# Fitting a nanobody to a surface of strands

How can a binder cover exposed hydrophobic side chains while satisfying the acidic groups and backbone hydrogen bonds beside them? That is the problem posed by this mostly β-strand site on the T9SS type A sorting domain-containing protein from Taibaiella lutea.

Target sequence: MPPNTEMFRYYSLVAEADVTCQVYDIAGRMVHNETFKASKGGNGMLMDFSSFKNDYYILKLTGKGIEDSYKFKKNNSTNNR

Starting nanobody: QVQLQESGGGLVQAGGSLRLSCAAAGRTSSVKNYGWFRQAPGKEREFVGTMVLGSGNTYYADSVKGRFIISRDNAKNTVYLQMNSLKPEDTAVYYCAANDSDFMYSRSYSYWGQGTQVTVSS

Structure prediction before any mutation:
Amino acid sequence: MPPNTEMFRYYSLVAEADVTCQVYDIAGRMVHNETFKASKGGNGMLMDFSSFKNDYYILKLTGKGIEDSYKFKKNNSTNNR
Amino acid sequence: QVQLQESGGGLVQAGGSLRLSCAAAGRTSSVKNYGWFRQAPGKEREFVGTMVLGSGNTYYADSVKGRFIISRDNAKNTVYLQMNSLKPEDTAVYYCAANDSDFMYSRSYSYWGQGTQVTVSS
Repeated sequence: MPPNTEMFRYYSLVAEADVTCQVYDIAGRMVHNETFKASKGGNGMLMDFSSFKNDYYILKLTGKGIEDSYKFKKNNSTNNR
Repeated sequence: QVQLQESGGGLVQAGGSLRLSCAAAGRTSSVKNYGWFRQAPGKEREFVGTMVLGSGNTYYADSVKGRFIISRDNAKNTVYLQMNSLKPEDTAVYYCAANDSDFMYSRSYSYWGQGTQVTVSS
């Protein structure tokens, strides 16, 4: 099976806004919390979880013009890199 | 610490193709992903696509999916953007960017090139 170690999201905003990205593990612990300035128009977001333990994660994006939640199952390659 | 230089821009007719190159120099071993961005006159710089070096995976803005392809030549430290089925709306200055952290947010790449102009005539 191919490894699943990263998450990518594309989103568009009608105006520049502060967007908060929060990531929770399966135990409900917040493992990432960052607020960043996102542009008017198309935005790409990439998160590389290769150093994180295998688990389910929930990623939340919140800001003016965006409120999205995504579930992500991280798994490593069986070959250990 | 990473220097990027785009090339390959130019004038092309709608429906045509063009390949951009981004030559990377310096401490490139720290780079985790390369991105392509573009900026049209009077607009903000927008995300085009990214390639994750560890996985080899590529991701694209919705407006270019199926038309643009990012590839890499490891031997030359060069990343490419193959642009097919070009439209006048693709007219912009295209920027290469490099990121050395696990998380990238839109325009938060650590290193940027100077840009190369692409003009698509109808």

All structures and binding outcomes here are predictions, untested by experiment. Numbering runs sequentially along each chain, without an antibody scheme. Replacements are always in the binder, and each mutant is built from and compared with the best design so far.

## The binding loops and the target's strands

What does D100G do, given that this CDR3 aspartate has no steady target contact?

Result: Computed binding holds level. Glycine makes no steady contact either, and binder M104 loses its packing against target G44 and M45 at no evident cost.

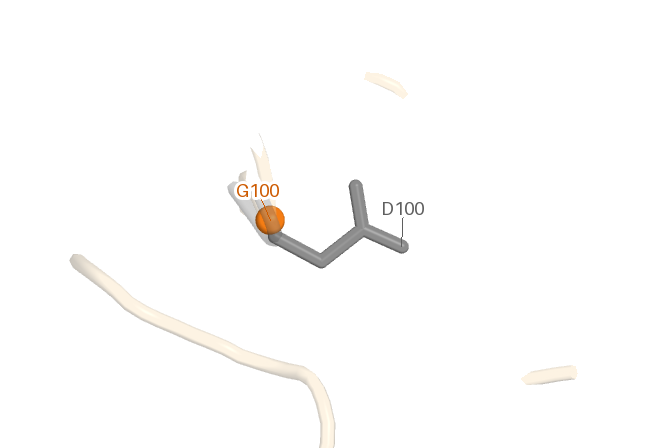
D100G, with no target residue near enough to draw; close-ups show old side chains in gray, new ones in orange and target residues in blue. The close-ups each come from a single predicted structure, whose polar contacts are dashed; the text follows the consensus of the predictions, so the two can differ.

Binder N33 touches target L46, while N57 and S106 hydrogen-bond to target E6 and N43, respectively. How does N33Q/N57K/S106T fare?

Result: Computed binding falls sharply. No reliable pose emerges, so contacts cannot explain the loss.

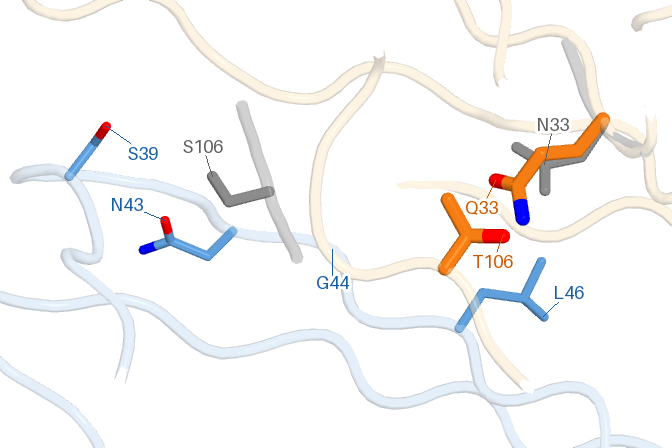
S106T and N33Q, overlaid on the earlier pose near target N43, G44 and L46.

In CDR2, Y59 hydrogen-bonds to target E6 and rests against F8 and L46. What follows from Y59R?

Result: Computed binding is about the same. The binder sits differently, with arginine forming salt bridges to target E6 and D48, which may offset the lost packing. Tyrosine stays.

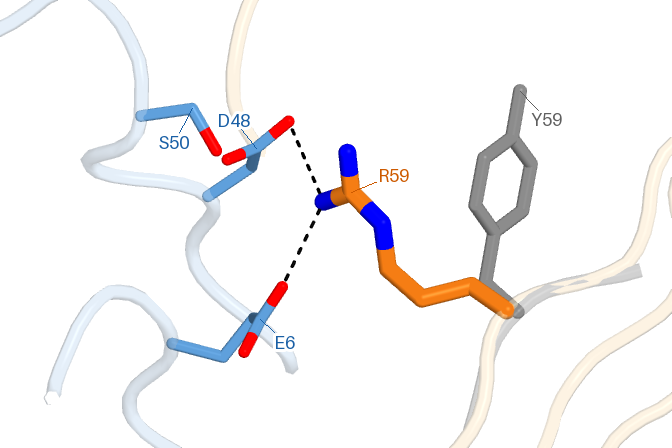
Y59R in the new pose, with target E6, D48 and S50.

What about Y59I/M104L/R107H, which replaces that tyrosine, a methionine lying along target G44 to L46, and an arginine hydrogen-bonded to target S39?

Result: There is a large drop in computed binding. The mutant cannot be placed confidently, and no single replacement can be blamed.

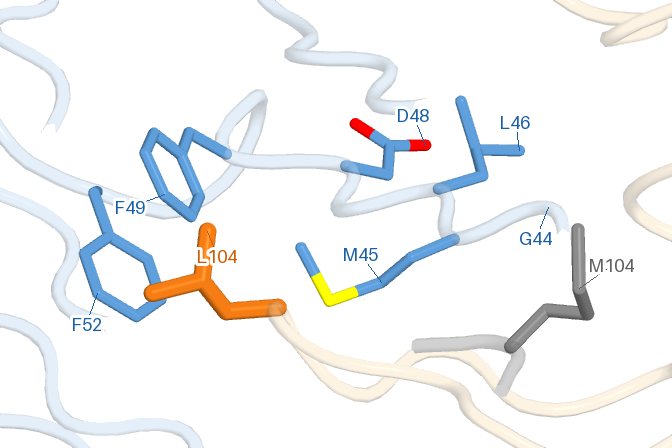
M104L, overlaid on the earlier pose near target G44, M45 and L46.

Binder Y105 nestles against target C21, F36 and M45 and hydrogen-bonds to H32 and E34. What happens with S55Q/Y105F/S106N, which also replaces serines bonded to target E6 and N43?

Result: Computed binding goes down. Losing the tyrosine hydroxyl may contribute, but the pose is too uncertain to tell.

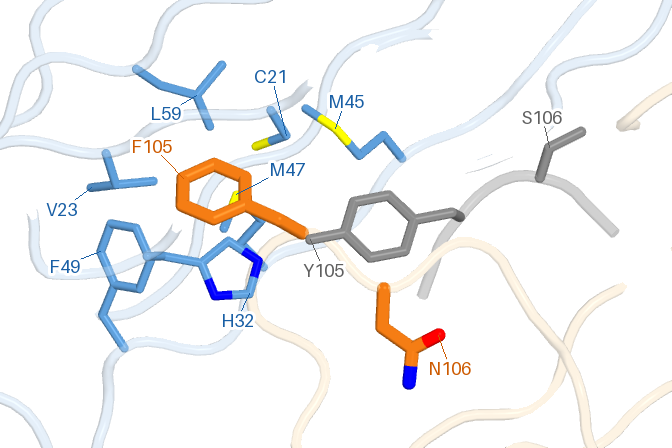
Y105F and S106N, overlaid on the earlier pose near target C21, H32 and M45.

## Around target L46 and D48

Does N33T matter, where CDR1 leans on target L46?

Result: Computed binding hardly moves. Threonine only grazes the leucine, suggesting that close packing from this position is dispensable.

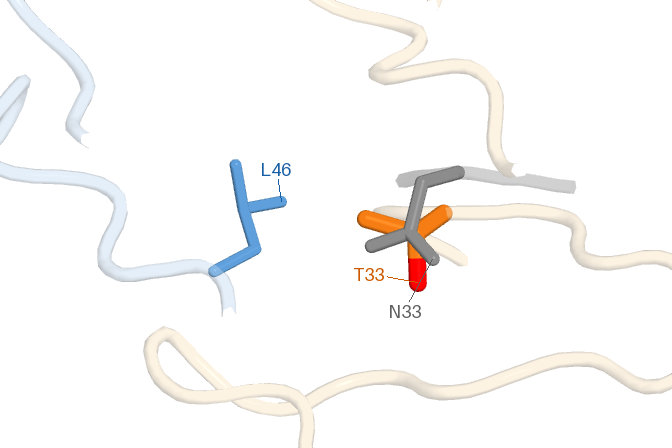
N33T beside target L46.

Binder D102 shares a backbone hydrogen bond with target D48, bringing like charges together. What does D102N do?

Result: Computed binding stays level. Asparagine keeps the bond and packs against D48, so the repulsion was probably minor.

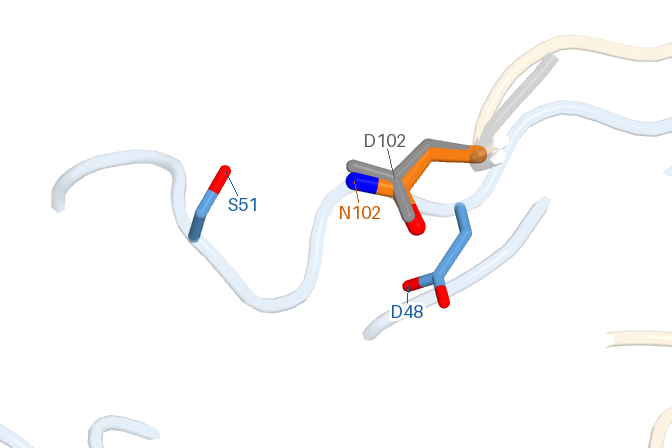
D102N with target D48 and S51.

Binder V52 and Y59 both touch target E6 and L46, while S106 bonds to target N43 and G44. How does V52W/Y59W/S106G turn out?

Result: Computed binding goes far down, with no dependable pose. The tryptophans might crowd each other, though their effect is not isolated.

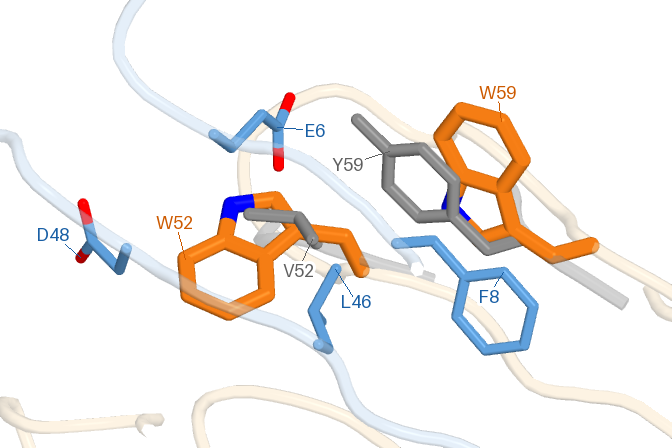
Y59W and V52W with target E6, F8, L46 and D48.

And Y59N/Y105F/S106T, which alters side chains hydrogen-bonded to target E6, H32, E34 and N43?

Result: Computed binding drops steeply. Disrupted hydrogen bonds are a plausible cause, but there is no trustworthy pose to check.

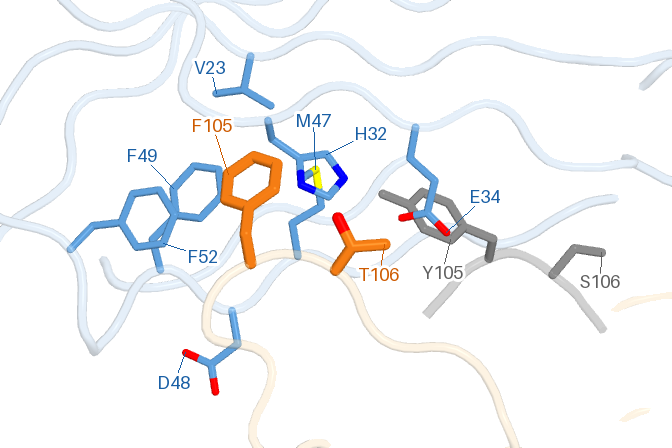
Y105F and S106T, overlaid on the earlier pose near target H32, E34 and M47.

In CDR1 of the still unchanged starting design, K32 has no steady target contact. What comes of K32Y?

Result: Computed binding goes up, making this the best design so far. Tyrosine lies against target L46 and D48 and hydrogen-bonds to D48. A ring with a polar tip likely suits this hydrophobic and acidic pair, outweighing some packing lost by binder T50, F103 and M104.

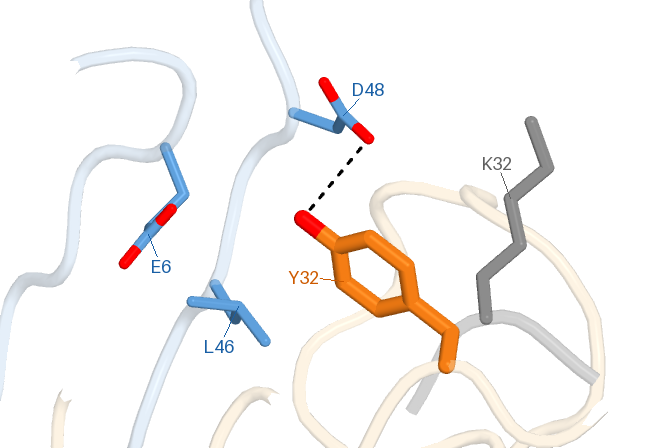
K32Y with target E6, L46 and D48.

Binder D102 now presses against target D48, M104 touches target M47, and S108 has no steady partner. What does D102S/M104L/S108D bring?

Result: Computed binding rises, and these replacements join Y32 in the best design so far. S102 and L104 form backbone hydrogen bonds with target D48 and L46, binder F103 regains target H32, and D108 makes no steady contact. CDR3 may fit the strand better, but no replacement can be credited alone.

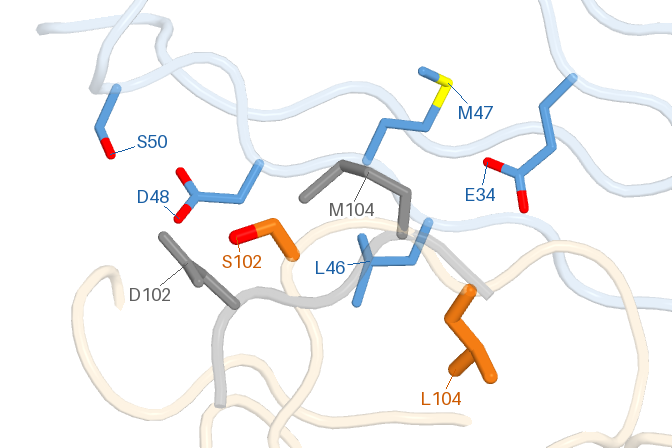
M104L and D102S with target L46, M47 and D48.

With S102 bonded through its backbone to target D48, what is the effect of S102G?

Result: Computed binding is essentially unchanged, and serine stays. Glycine merely brushes target L46 and D48, so this position seems tolerant.

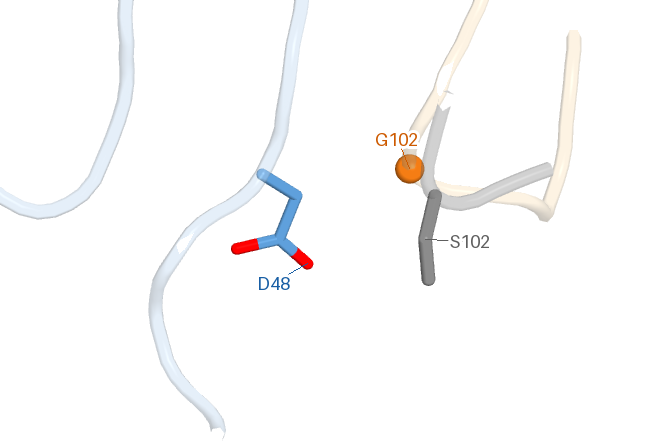
S102G beside target D48.

Binder Y32 covers target L46 and D48. How does Y32H compare?

Result: Computed binding falls a long way. Histidine touches and hydrogen-bonds to D48 but loses L46, suggesting that the larger ring's hydrophobic contact matters more than a polar bond.

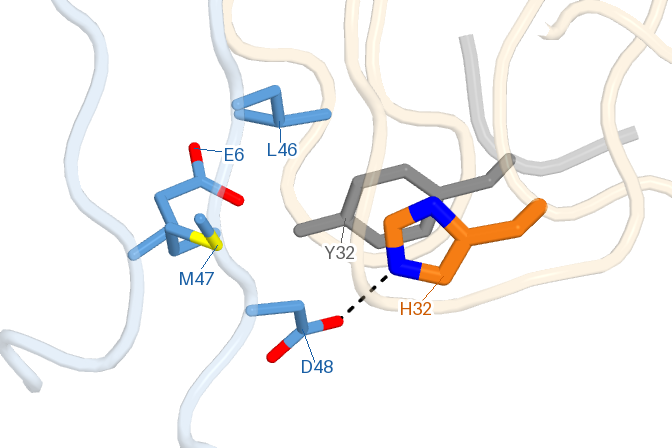
Y32H with target E6, L46, M47 and D48.

## The CDR3 and CDR2 side chains

Binder S102 and L104 pair with the target backbone at D48 and L46, and Y105 sits against target C21, E34, F36 and M45. What does S102Q/L104F/Y105V do?

Result: Computed binding declines. Glutamine hydrogen-bonds to target D48, but F104 and V105 scarcely reach the target. Valine is probably too small to stand in for tyrosine, although F104 may share the blame.

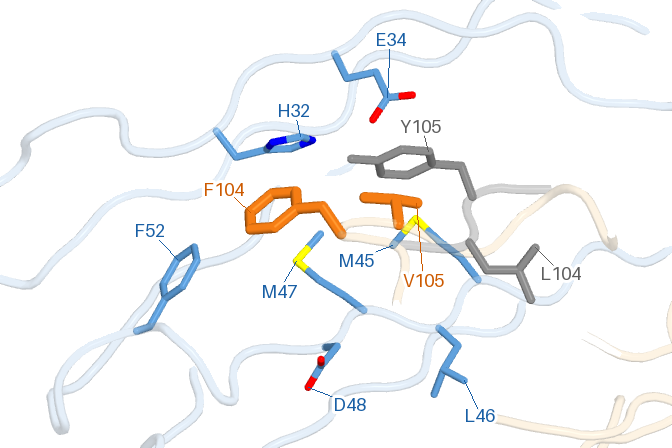
Y105V and L104F in the new pose, with target E34, M45 and L46.

Binder T50 touches target F8, Y59 bonds to target E6, and R107 bonds to the target backbone at K40 and G42. Where does T50G/Y59F/R107W lead?

Result: Computed binding is much lower. Tryptophan gains packing against target F8, Y10, N43 and G44, but G50 loses contact, F59 cannot bond to E6, and binder Y32 loses its packing. These losses seem to outweigh the gain.

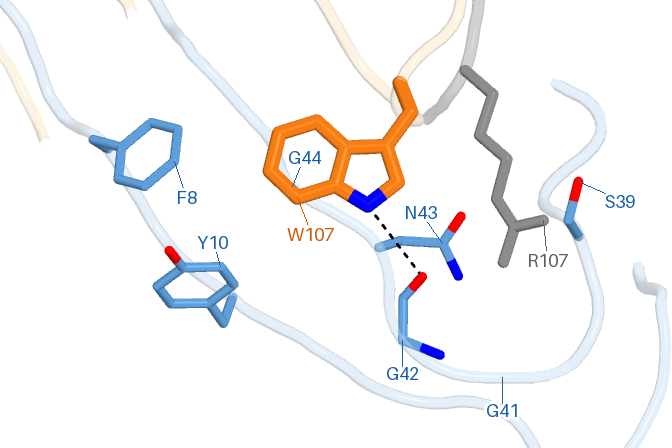
R107W with target F8, Y10, G42, N43 and G44.

What of L104G/Y105F/R107G, at positions hydrogen-bonded to target L46, to Y11, H32 and E34, and to K40 and G42, respectively?

Result: Computed binding goes down heavily. G104 keeps its backbone bond and F105 its packing, but the tyrosine's hydrogen bonds vanish and G107 has no steady contact. The missing polar links are a likely cause.

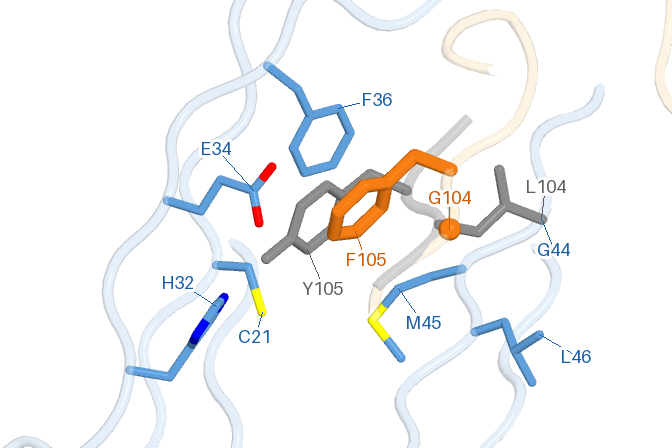
Y105F and L104G with target C21, H32, E34, F36 and L46.

How does Y59F/S102G/Y105S fare, changing residues that face target E6, D48 and the patch around F36?

Result: A steep fall in computed binding follows. F59 packs without its hydrogen bond, G102 loses contact, and S105 only skims target E34 and L46. Since S102G alone is tolerated, the tyrosine replacements are the likelier cause.

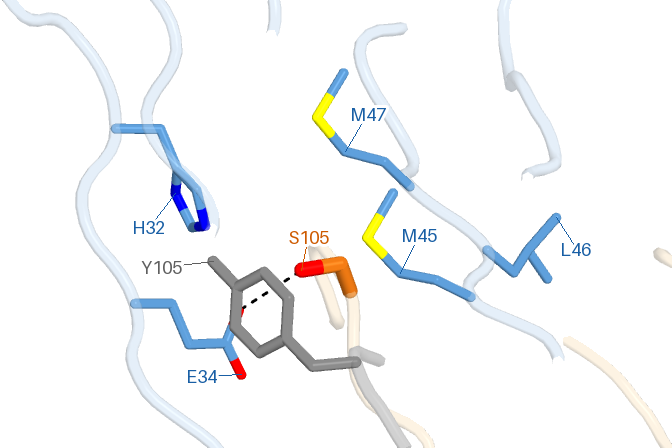
Y105S in the new pose, with target H32, E34, M45 and L46.

Binder Y59 hydrogen-bonds to target E6 and lies against E6 and F8. What does Y59N do alone?

Result: Computed binding goes down. Asparagine keeps F8 but loses E6, and binder F103 loses target H32, M47 and F52. Reaching E6, as both tyrosine and arginine can, appears to matter.

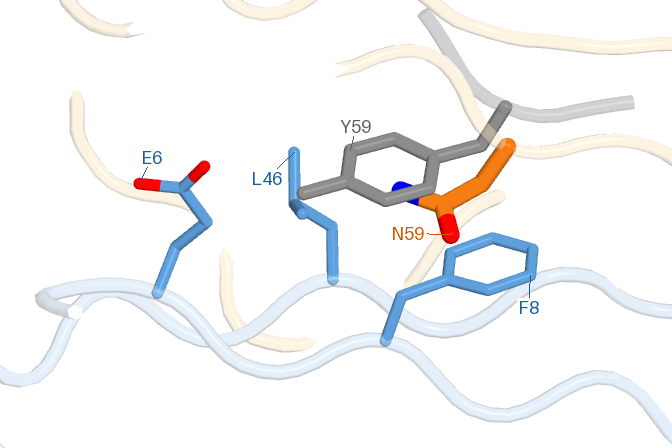
Y59N with target E6, F8 and L46.

## The whole interface

The best design overall carries K32Y/D102S/M104L/S108D. Its interface is confidently modelled, and its computed binding is far above that of the start.

Final sequence: QVQLQESGGGLVQAGGSLRLSCAAAGRTSSVYNYGWFRQAPGKEREFVGTMVLGSGNTYYADSVKGRFIISRDNAKNTVYLQMNSLKPEDTAVYYCAANDSSFLYSRDYSYWGQGTQVTVSS

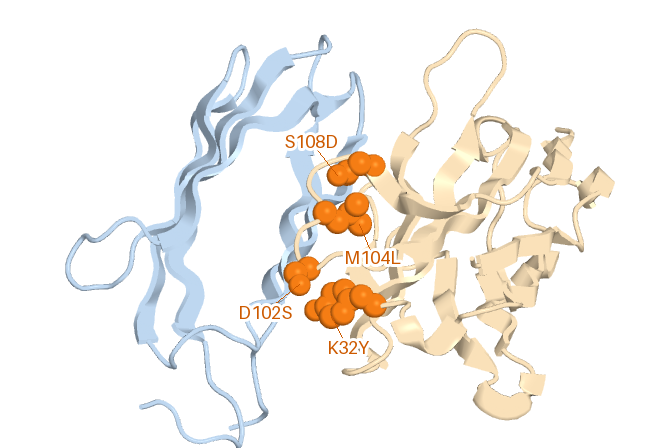
The final complex, with the target in pale blue, the binder in pale orange and side chains that differ from the start as orange spheres.

The predictions favor tyrosines where this target mixes hydrophobic and acidic groups. Binder Y32 covers target L46 and D48, Y59 spans target E6 and F8, and Y105 packs by target F36 while bonding to H32 and E34. The case for Y105 rests on combined replacements, as does that for R107, whose long polar side chain lies by the target's K40 loop.

They also favor a CDR3 backbone paired with target L46 and D48, with some freedom in the side chain at binder position 102. Binder F47 and F103 supply aromatic packing around target Y10 and F49, respectively, though neither is varied here.

The predictions argue against histidine at binder position 32 and a short polar residue at 59. They also disfavor combinations that remove the rings or hydroxyls of Y59 and Y105, even when another replacement adds packing.